Target: isochorismatase hydrolase family protein, from Bacteria.

Target sequence: MICRTVPKDVTGAGAVRSLRERETGGESDVSTALIIGDIQQGITGSYPFAHRVVAPLAELLPRARVAGVRVVFVRFALRGNGADLPPDNEMFRMFHAAGDTFHEGSPGTEPTLPVAVEDIVVTKRRASAFAGTDLDLVLRANGVTSLVVAGVATSAMVAATCYDAADRDYRVTVLRDGCGDGDPAVHDFFMDTVFPARGFEVTTCADWPGEPAP

Starting binder, the first incumbent (best design so far): GFEEIKEELRELIEKLKAKFPPDSKSGKKAQRMLEKLEKIDDSNDLVLLVYEYFLFKAAVRYRND

Predicted structure:
Amino acid sequence: MICRTVPKDVTGAGAVRSLRERETGGESDVSTALIIGDIQQGITGSYPFAHRVVAPLAELLPRARVAGVRVVFVRFALRGNGADLPPDNEMFRMFHAAGDTFHEGSPGTEPTLPVAVEDIVVTKRRASAFAGTDLDLVLRANGVTSLVVAGVATSAMVAATCYDAADRDYRVTVLRDGCGDGDPAVHDFFMDTVFPARGFEVTTCADWPGEPAP
Amino acid sequence: GFEEIKEELRELIEKLKAKFPPDSKSGKKAQRMLEKLEKIDDSNDLVLLVYEYFLFKAAVRYRND
């Protein structure tokens, strides 16, 4: 039986604990999803900033699942025939035209971390995990109200997803060591300044799902 | 195609490099990307450098040398 800390309303994360009946009611851990974005073979195999988040996330996944957290893998892929790309989208057009690393069906689009049967996999075609996807649909269908966001890059997929999530009234938590960016100073700026200023909680894979403060 | 994207990326990196003193952190990084680009002969490596370029372009908004 998984026990949860009874909240003092300090975090969206829960912890395993034996608690009084009243203190376990309305627990946010059962309404939480962990979004792991762009942790896929074409990115983690090529970039040290992406590779190094794999181990902390791999250690977190079993704990998140035991805690009742819905795990969602969001992978980036473009259709091989270019159907999802207007000509004037410079960045994604160049990704598509330079090679097939991010073409749907290519090894580069496959998740790096093991996907369990209960996990959800969403394919995105842009930076935000919500843009043009059914992510919001599946989150609402599962009663999710709190998101924990991890993945790469901090200033791109992570930030875009967090802003989008906040505008959809999700509570947002970001895992500092589960995210990375090509420039460590940019990563630190987002984690130390941008995300807290927007009301997002910043914590670590080791501390989450943590026990709420008393 | 590959050769067209390679030339297009070269022009983008050169334009971005021109915004920085050559001995600055950003100027040196842009120069290293150009040197890496000239050695690329694999499309997978080119895709990765395109991604690296756009991360760098975004990062300079938050860090000026």

Every structure and outcome here is computed, not measured: these are in silico predictions of binding, read from a model's own scoring of the interface.

### L9I + K29Y

L9 sits on the binder's helix 1 and K29 on helix 2. With both swapped, predicted affinity stays about level, and the incumbent is kept. I9 still rests against target M94, as L9 did. K29 only grazes target G182, and Y29 has no lasting contact there. Leucine and isoleucine are similar in size and greasiness, which probably explains why so little changes.

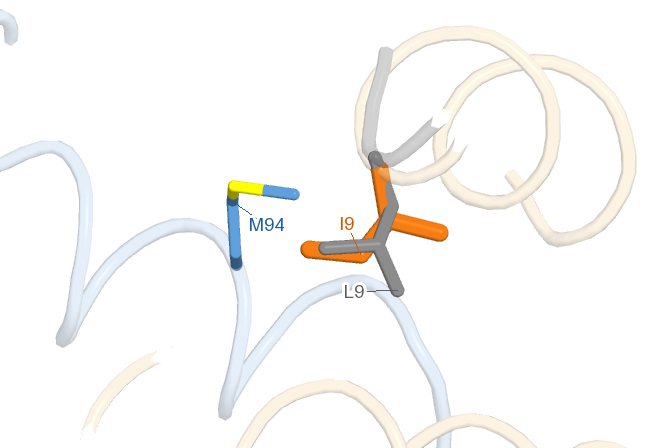
L9I beside target M94, with the old side chain gray, the new one orange and the target's residues blue. Dashes in these pictures mark polar contacts in a single prediction; the description keeps to bonds found in a majority of the models.

### F54W + L55V

These neighbors lie on helix 3. Predicted affinity barely moves, so the incumbent stays. F54 touches target E90, M91 and M94; W54 keeps the first two but loses M94. L55 sits against target F49, a contact the shorter V55 does not hold. Tryptophan is still a large aromatic, which may be why the variant gives up so little.

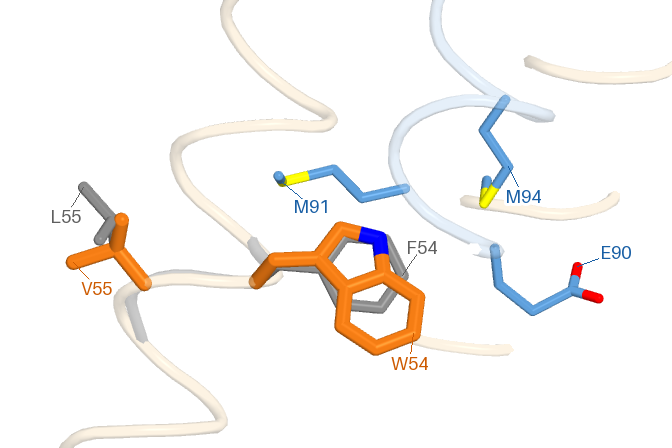
F54W and L55V near target E90, M91 and M94, with the old binder laid onto the new pose.

### F54Y + A58E

Both positions are on helix 3, one turn apart. Predicted affinity rises, and this variant becomes the incumbent. Y54 keeps target M91, gives up E90 and M94, and picks up F95 and A156. A58 touches nothing, while E58 brushes target S155 and A156. Tyrosine keeps an aromatic ring for the methionine and phenylalanine beside it, which likely suits them, but the pair does not show which swap brings the gain.

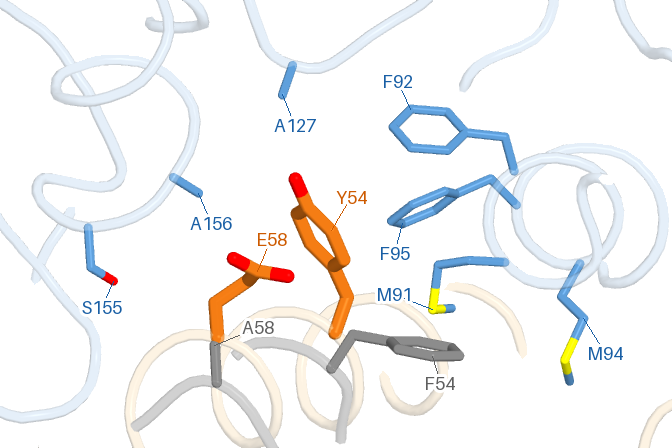
F54Y and A58E among target M91, F92, M94, F95, A127, S155 and A156.

### L46F + Y54I

On helix 3, L46 lies against target A98, and Y54 against M91, F95 and A156. Predicted affinity falls sharply with this pair, so the incumbent stands. The model places neither new side chain reliably, so contacts cannot explain the drop. Size may matter at 46, where phenylalanine is bulkier than leucine, and isoleucine removes the ring at 54, but the two effects cannot be separated.

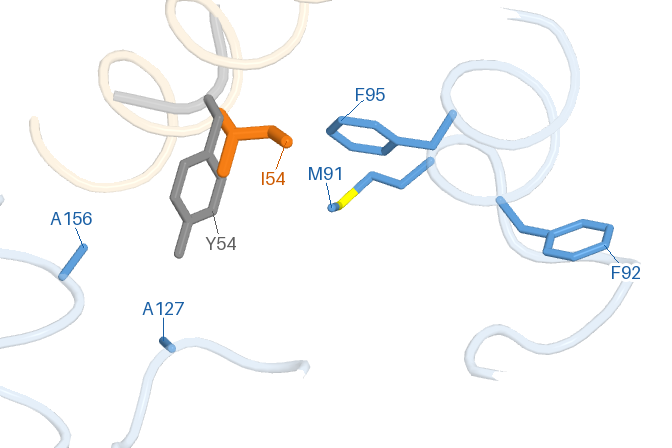
Y54I near target M91, F92, F95, A127 and A156.

### V47A + L48F

These are adjacent helix 3 residues. The variant's predicted affinity falls, and the incumbent is unchanged. V47 reaches target A98, G99, T101 and F102; A47 keeps only A98. F48 still touches S46 and keeps its backbone's H-bond to Y47, but its side chain no longer rests on Y47. Lost contact area is a plausible reason, though either swap could be responsible.

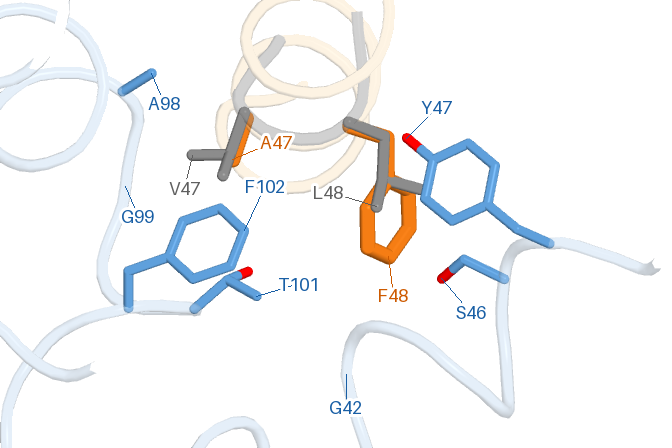
V47A and L48F beside target G42, S46, Y47, A98, G99, T101 and F102.

### S43P + V47A

V47A returns, now with a swap near the start of helix 3. Predicted affinity rises, and this variant is the new incumbent. S43's side chain H-bonds to the backbone of target A98; P43 cannot do this and only skims A98 and G99. A47 keeps A98 and F102. Meanwhile the unchanged N44 gains H-bonds to D100 and to the backbones of D100 and T101. Those extra polar contacts probably outweigh the lost one. V47A sits in a weaker pair and a stronger one, so its own effect remains open.

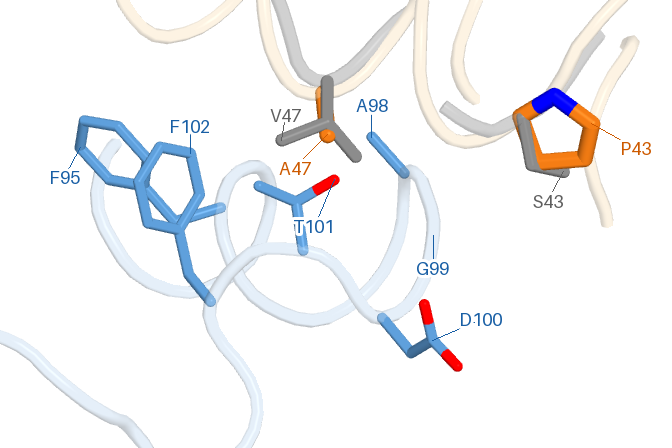
S43P and V47A near target F95, A98, G99, D100, T101 and F102.

### E52I + Y62M

E52 is mid-helix 3 and Y62 near its end. Predicted affinity drops by a large margin, so the incumbent holds. E52 H-bonds to target Y47 and lies against it; I52 keeps only the packing. M62 touches the same residues as Y62: V186, F189 and F190. Isoleucine has no polar group to replace the lost H-bond, a likely part of the fall, but Y62M may contribute too.

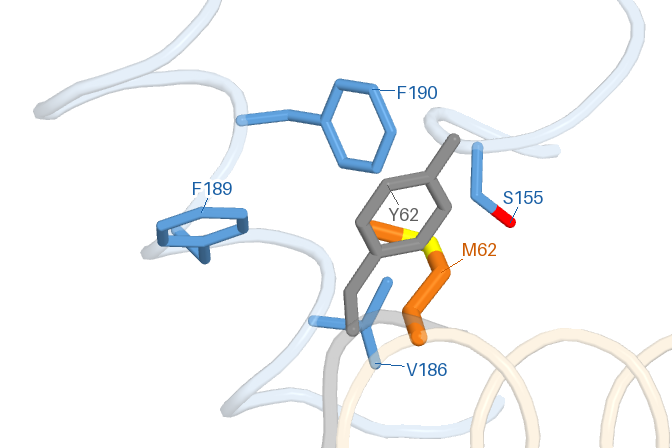
Y62M against target S155, V186, F189 and F190.

### L49F + Y54E

Both are on helix 3. The swaps lower predicted affinity, and the incumbent remains. Residue 49 only grazes target Y47, as leucine or as phenylalanine. Y54 touches M91, F92, F95 and A156, whereas E54 keeps just M91 and F95. A salt bridge between the binder's E8 and target R93 appears, without rescuing the variant. A charged side chain among mostly greasy neighbors is the probable problem.

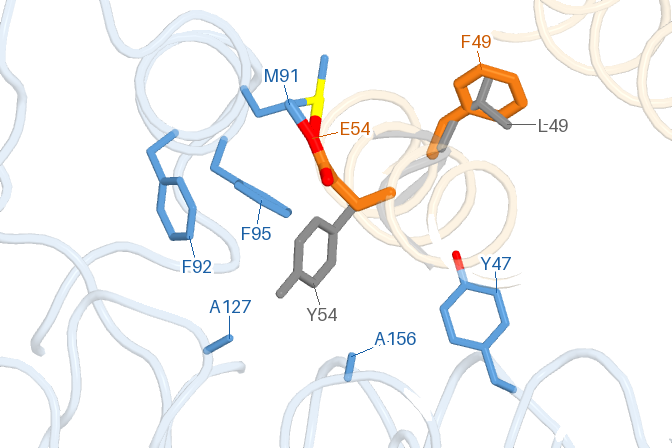
L49F and Y54E near target Y47, M91, F92, F95, A127 and A156.

### L46V + L48Y

These helix 3 residues face target A98 and the S46–Y47 stretch. Predicted affinity falls heavily, and the incumbent stays. Yet V46 keeps A98, and Y48 keeps S46, Y47 and the backbone H-bond to Y47 while adding T101. Elsewhere, Y51 loses F102, E52 loses its packing on Y47, and E58 loses A156. The contacts at the swapped positions do not account for so large a drop.

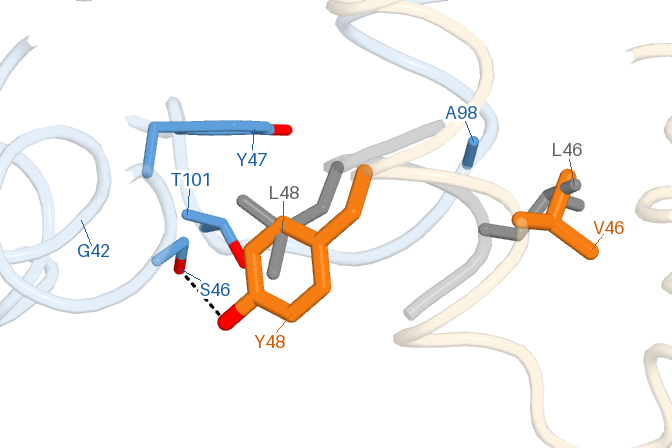
L46V and L48Y beside target G42, S46, Y47, A98 and T101.

### N44Y + E52V

Both swaps replace polar residues on helix 3. The result is a steep fall in predicted affinity; the incumbent is retained. N44 H-bonds to target D100 and T101, side chains and backbones alike, and E52 H-bonds to Y47. Neither new side chain is placed reliably, so their contacts cannot be read. Valine certainly cannot H-bond through its side chain, and losing polar partners is a reasonable suspicion for the pair.

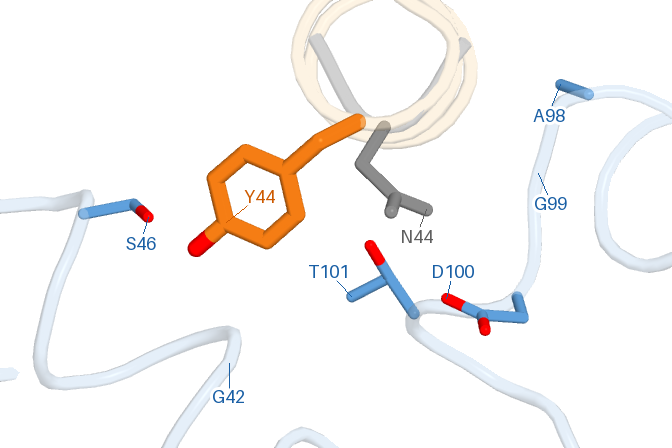
N44Y near target G42, S46, A98, G99, D100 and T101, with the variant laid onto the earlier design's pose.

### L46I + Y62F

Here a helix 3 leucine changes shape and a tyrosine near the helix's end loses its hydroxyl. Predicted affinity is lower, so the incumbent is kept. I46 still meets target A98. Y62 covers V186, F189 and F190, but F62 touches F190 alone. That reduced contact is the likelier reason, though L46I is not cleared.

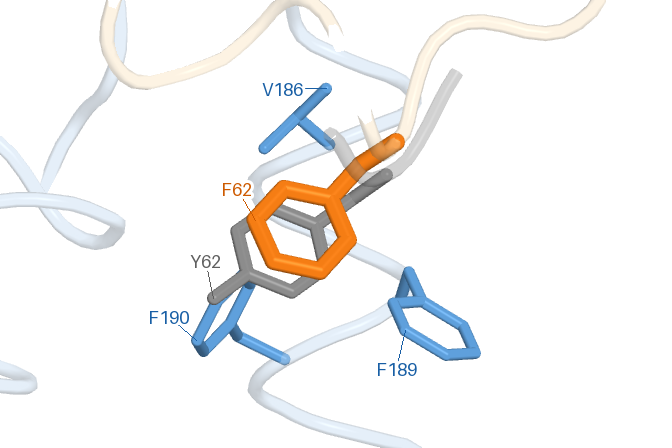
Y62F near target V186, F189 and F190.

### P43K + L49A

Both positions are on helix 3, with 43 near its start. Predicted affinity declines, leaving the incumbent in place. P43 skims target A98 and G99; K43 settles on G99. A49 grazes Y47 just as L49 does. N44 loses its H-bond to the D100 side chain, and A47 loses F102. Disturbance of N44's polar contacts may be the cause, but the pair leaves it unproven.

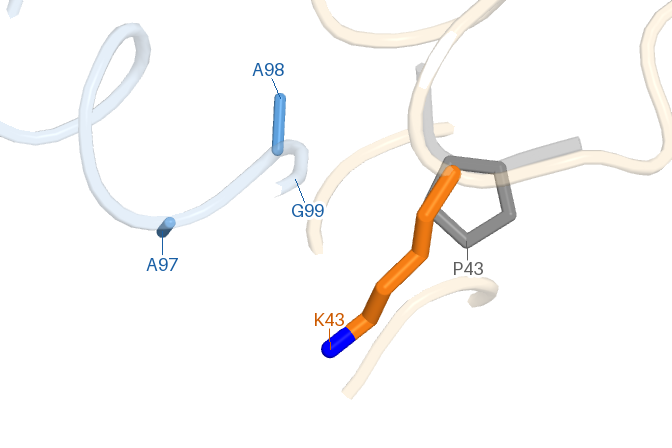
P43K beside target A97, A98 and G99.

### E58A + A59E

These swaps move the acid one place along helix 3. Predicted affinity plunges, and the incumbent stands. E58 rests against target A156, and A58 has no lasting contact. A59 touches only V186; E59 adds G182, D183 and an H-bond to D183's backbone, but lies close to the acids D181 and D183. Repulsion between like charges is a probable cost, with the loss of E58 possibly adding to it.

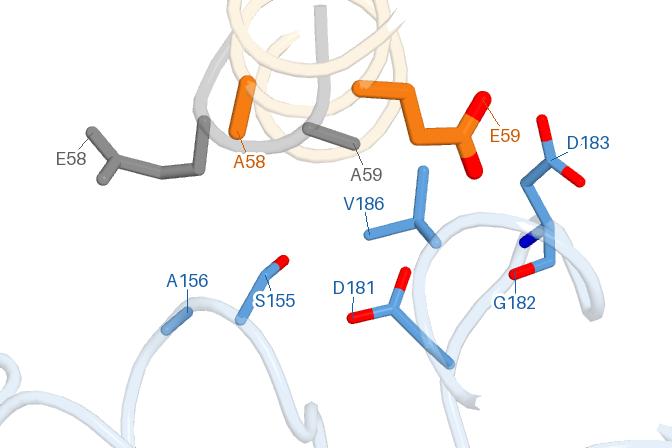
E58A and A59E near target S155, A156, D181, G182, D183 and V186.

### K29Q + Y53F

K29 is on helix 2 and Y53 on helix 3. Predicted affinity rises, and the variant becomes the incumbent. K29 grazes target G182; Q29 does not touch the target. F53 keeps Y53's contact with M91. Elsewhere, the unchanged K25 forms a salt bridge with D183, while E52 loses its packing on Y47 and A59 loses V186. The new charge pairing may help, but neither swap can be credited alone.

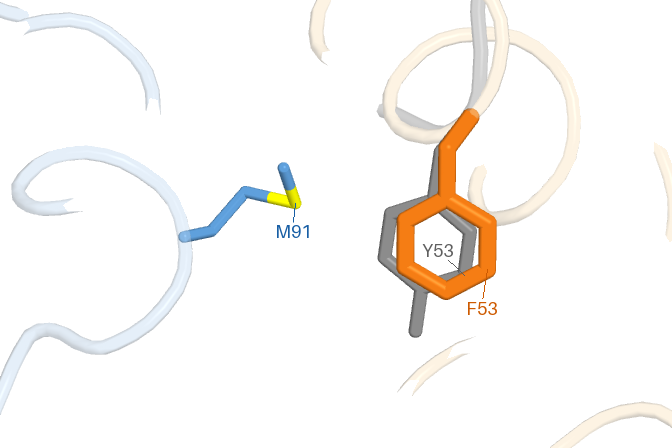
Y53F beside target M91.

### E8L + L55V

E8 is on helix 1 and L55 on helix 3. Predicted affinity is essentially unchanged, so the incumbent remains. L8 loses the salt bridge to target R93 but keeps M94, and the neighboring L12 now reaches M94 as well. V55 holds F49 and A153, as L55 does. Added greasy contact around M94 may offset the missing charge pair.

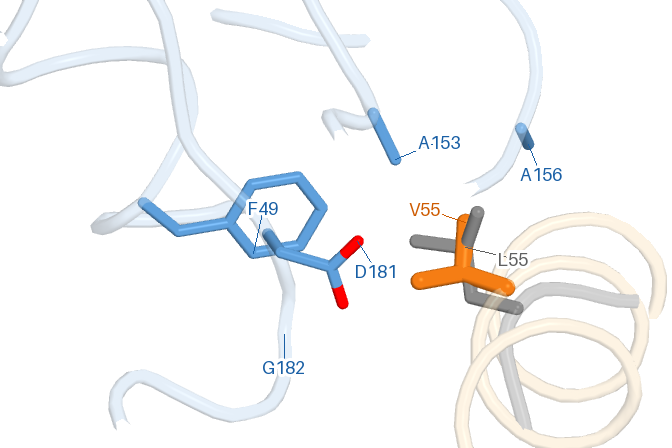
L55V near target F49, A153, A156, D181 and G182.

### N44M + A59N

Both are helix 3 positions. This variant has lower predicted affinity, and the incumbent stays. M44 only brushes target D100 and T101, losing every H-bond N44 makes there. N59 gains H-bonds to S155, D181 and the backbone of D183. Methionine's inability to replace asparagine's H-bonds is the likely cost, one the new contacts at 59 do not repay.

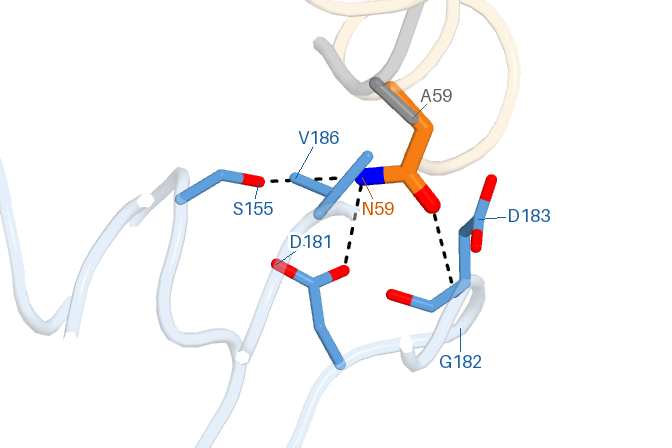
A59N among target S155, D181, G182, D183 and V186.

### L55F + E58R

These helix 3 residues are close together along the chain. Predicted affinity falls a long way, and the incumbent is unchanged. F55 keeps target A153 and gains A156 but loses F49. R58 gains an H-bond to the backbone of S155 and rests on A156, while Y54 loses A156. The larger side chains may crowd this area, but the contacts do not settle which swap does the harm.

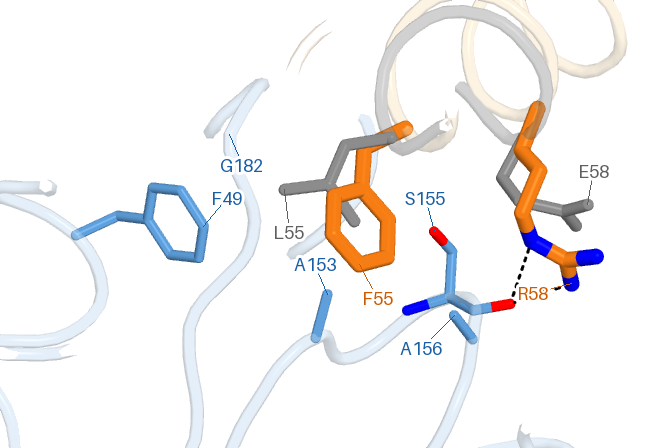
L55F and E58R near target F49, A153, S155, A156 and G182.

### L46E + F53R

Two greasy helix 3 residues become charged. Predicted affinity collapses, and the incumbent stays. L46 lies against target A98 and F53 against M91; the model places neither replacement reliably. Charge beside these nonpolar partners is the probable fault, though the shares of E46 and R53 are unknown.

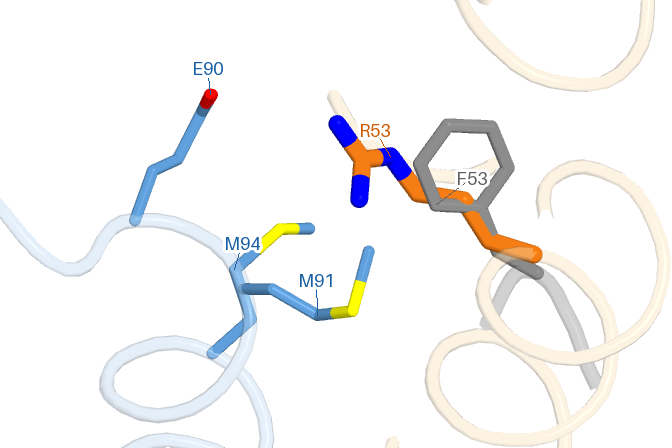
F53R near target E90, M91 and M94.

### The final design

The overall best is the incumbent set by K29Q + Y53F, which also carries S43P, V47A, F54Y and A58E. Its predicted affinity is far above the starting design's.

Final binder: GFEEIKEELRELIEKLKAKFPPDSKSGKQAQRMLEKLEKIDDPNDLALLVYEFYLFKEAVRYRND

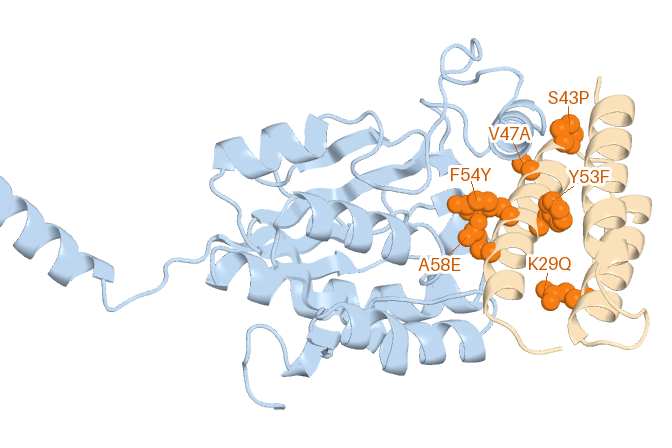
The whole final complex, with the target pale blue, the binder pale orange and the side chains that differ from the start shown as orange spheres.

### What this target wants from a binder

The predictions favor a helix 3 that is mostly greasy, with polar groups at a few set places. Position 46 favors leucine against target A98: phenylalanine, valine, isoleucine and glutamate all appear in weaker pairs. Leucine also looks best at 48, beside S46 and Y47. At 54, tyrosine suits the pocket of M91, F92, F95 and A156, while isoleucine and glutamate come with losses. Phenylalanine fits at 53, next to M91. Y62 is worth keeping against V186, F189 and F190, since both its replacements sit in weaker variants.

Among the polar positions, N44 should keep its H-bonds to D100 and T101, and E52 has no good greasy substitute so far. Position 59 seems to want a small side chain, and an acid there meets D181 and D183. Glutamate at 58 belongs to the best design, with alanine and arginine both in much weaker pairs. K25 and R63 can each pair with D183.

Some places are forgiving: L9I, E8L and L55V all appear in variants that hold level. Most swaps come in pairs, so these preferences are leads to test singly. What to avoid is clearer: charge facing A98 or M91, bulk at 46 or 55, and the loss of N44's H-bonds.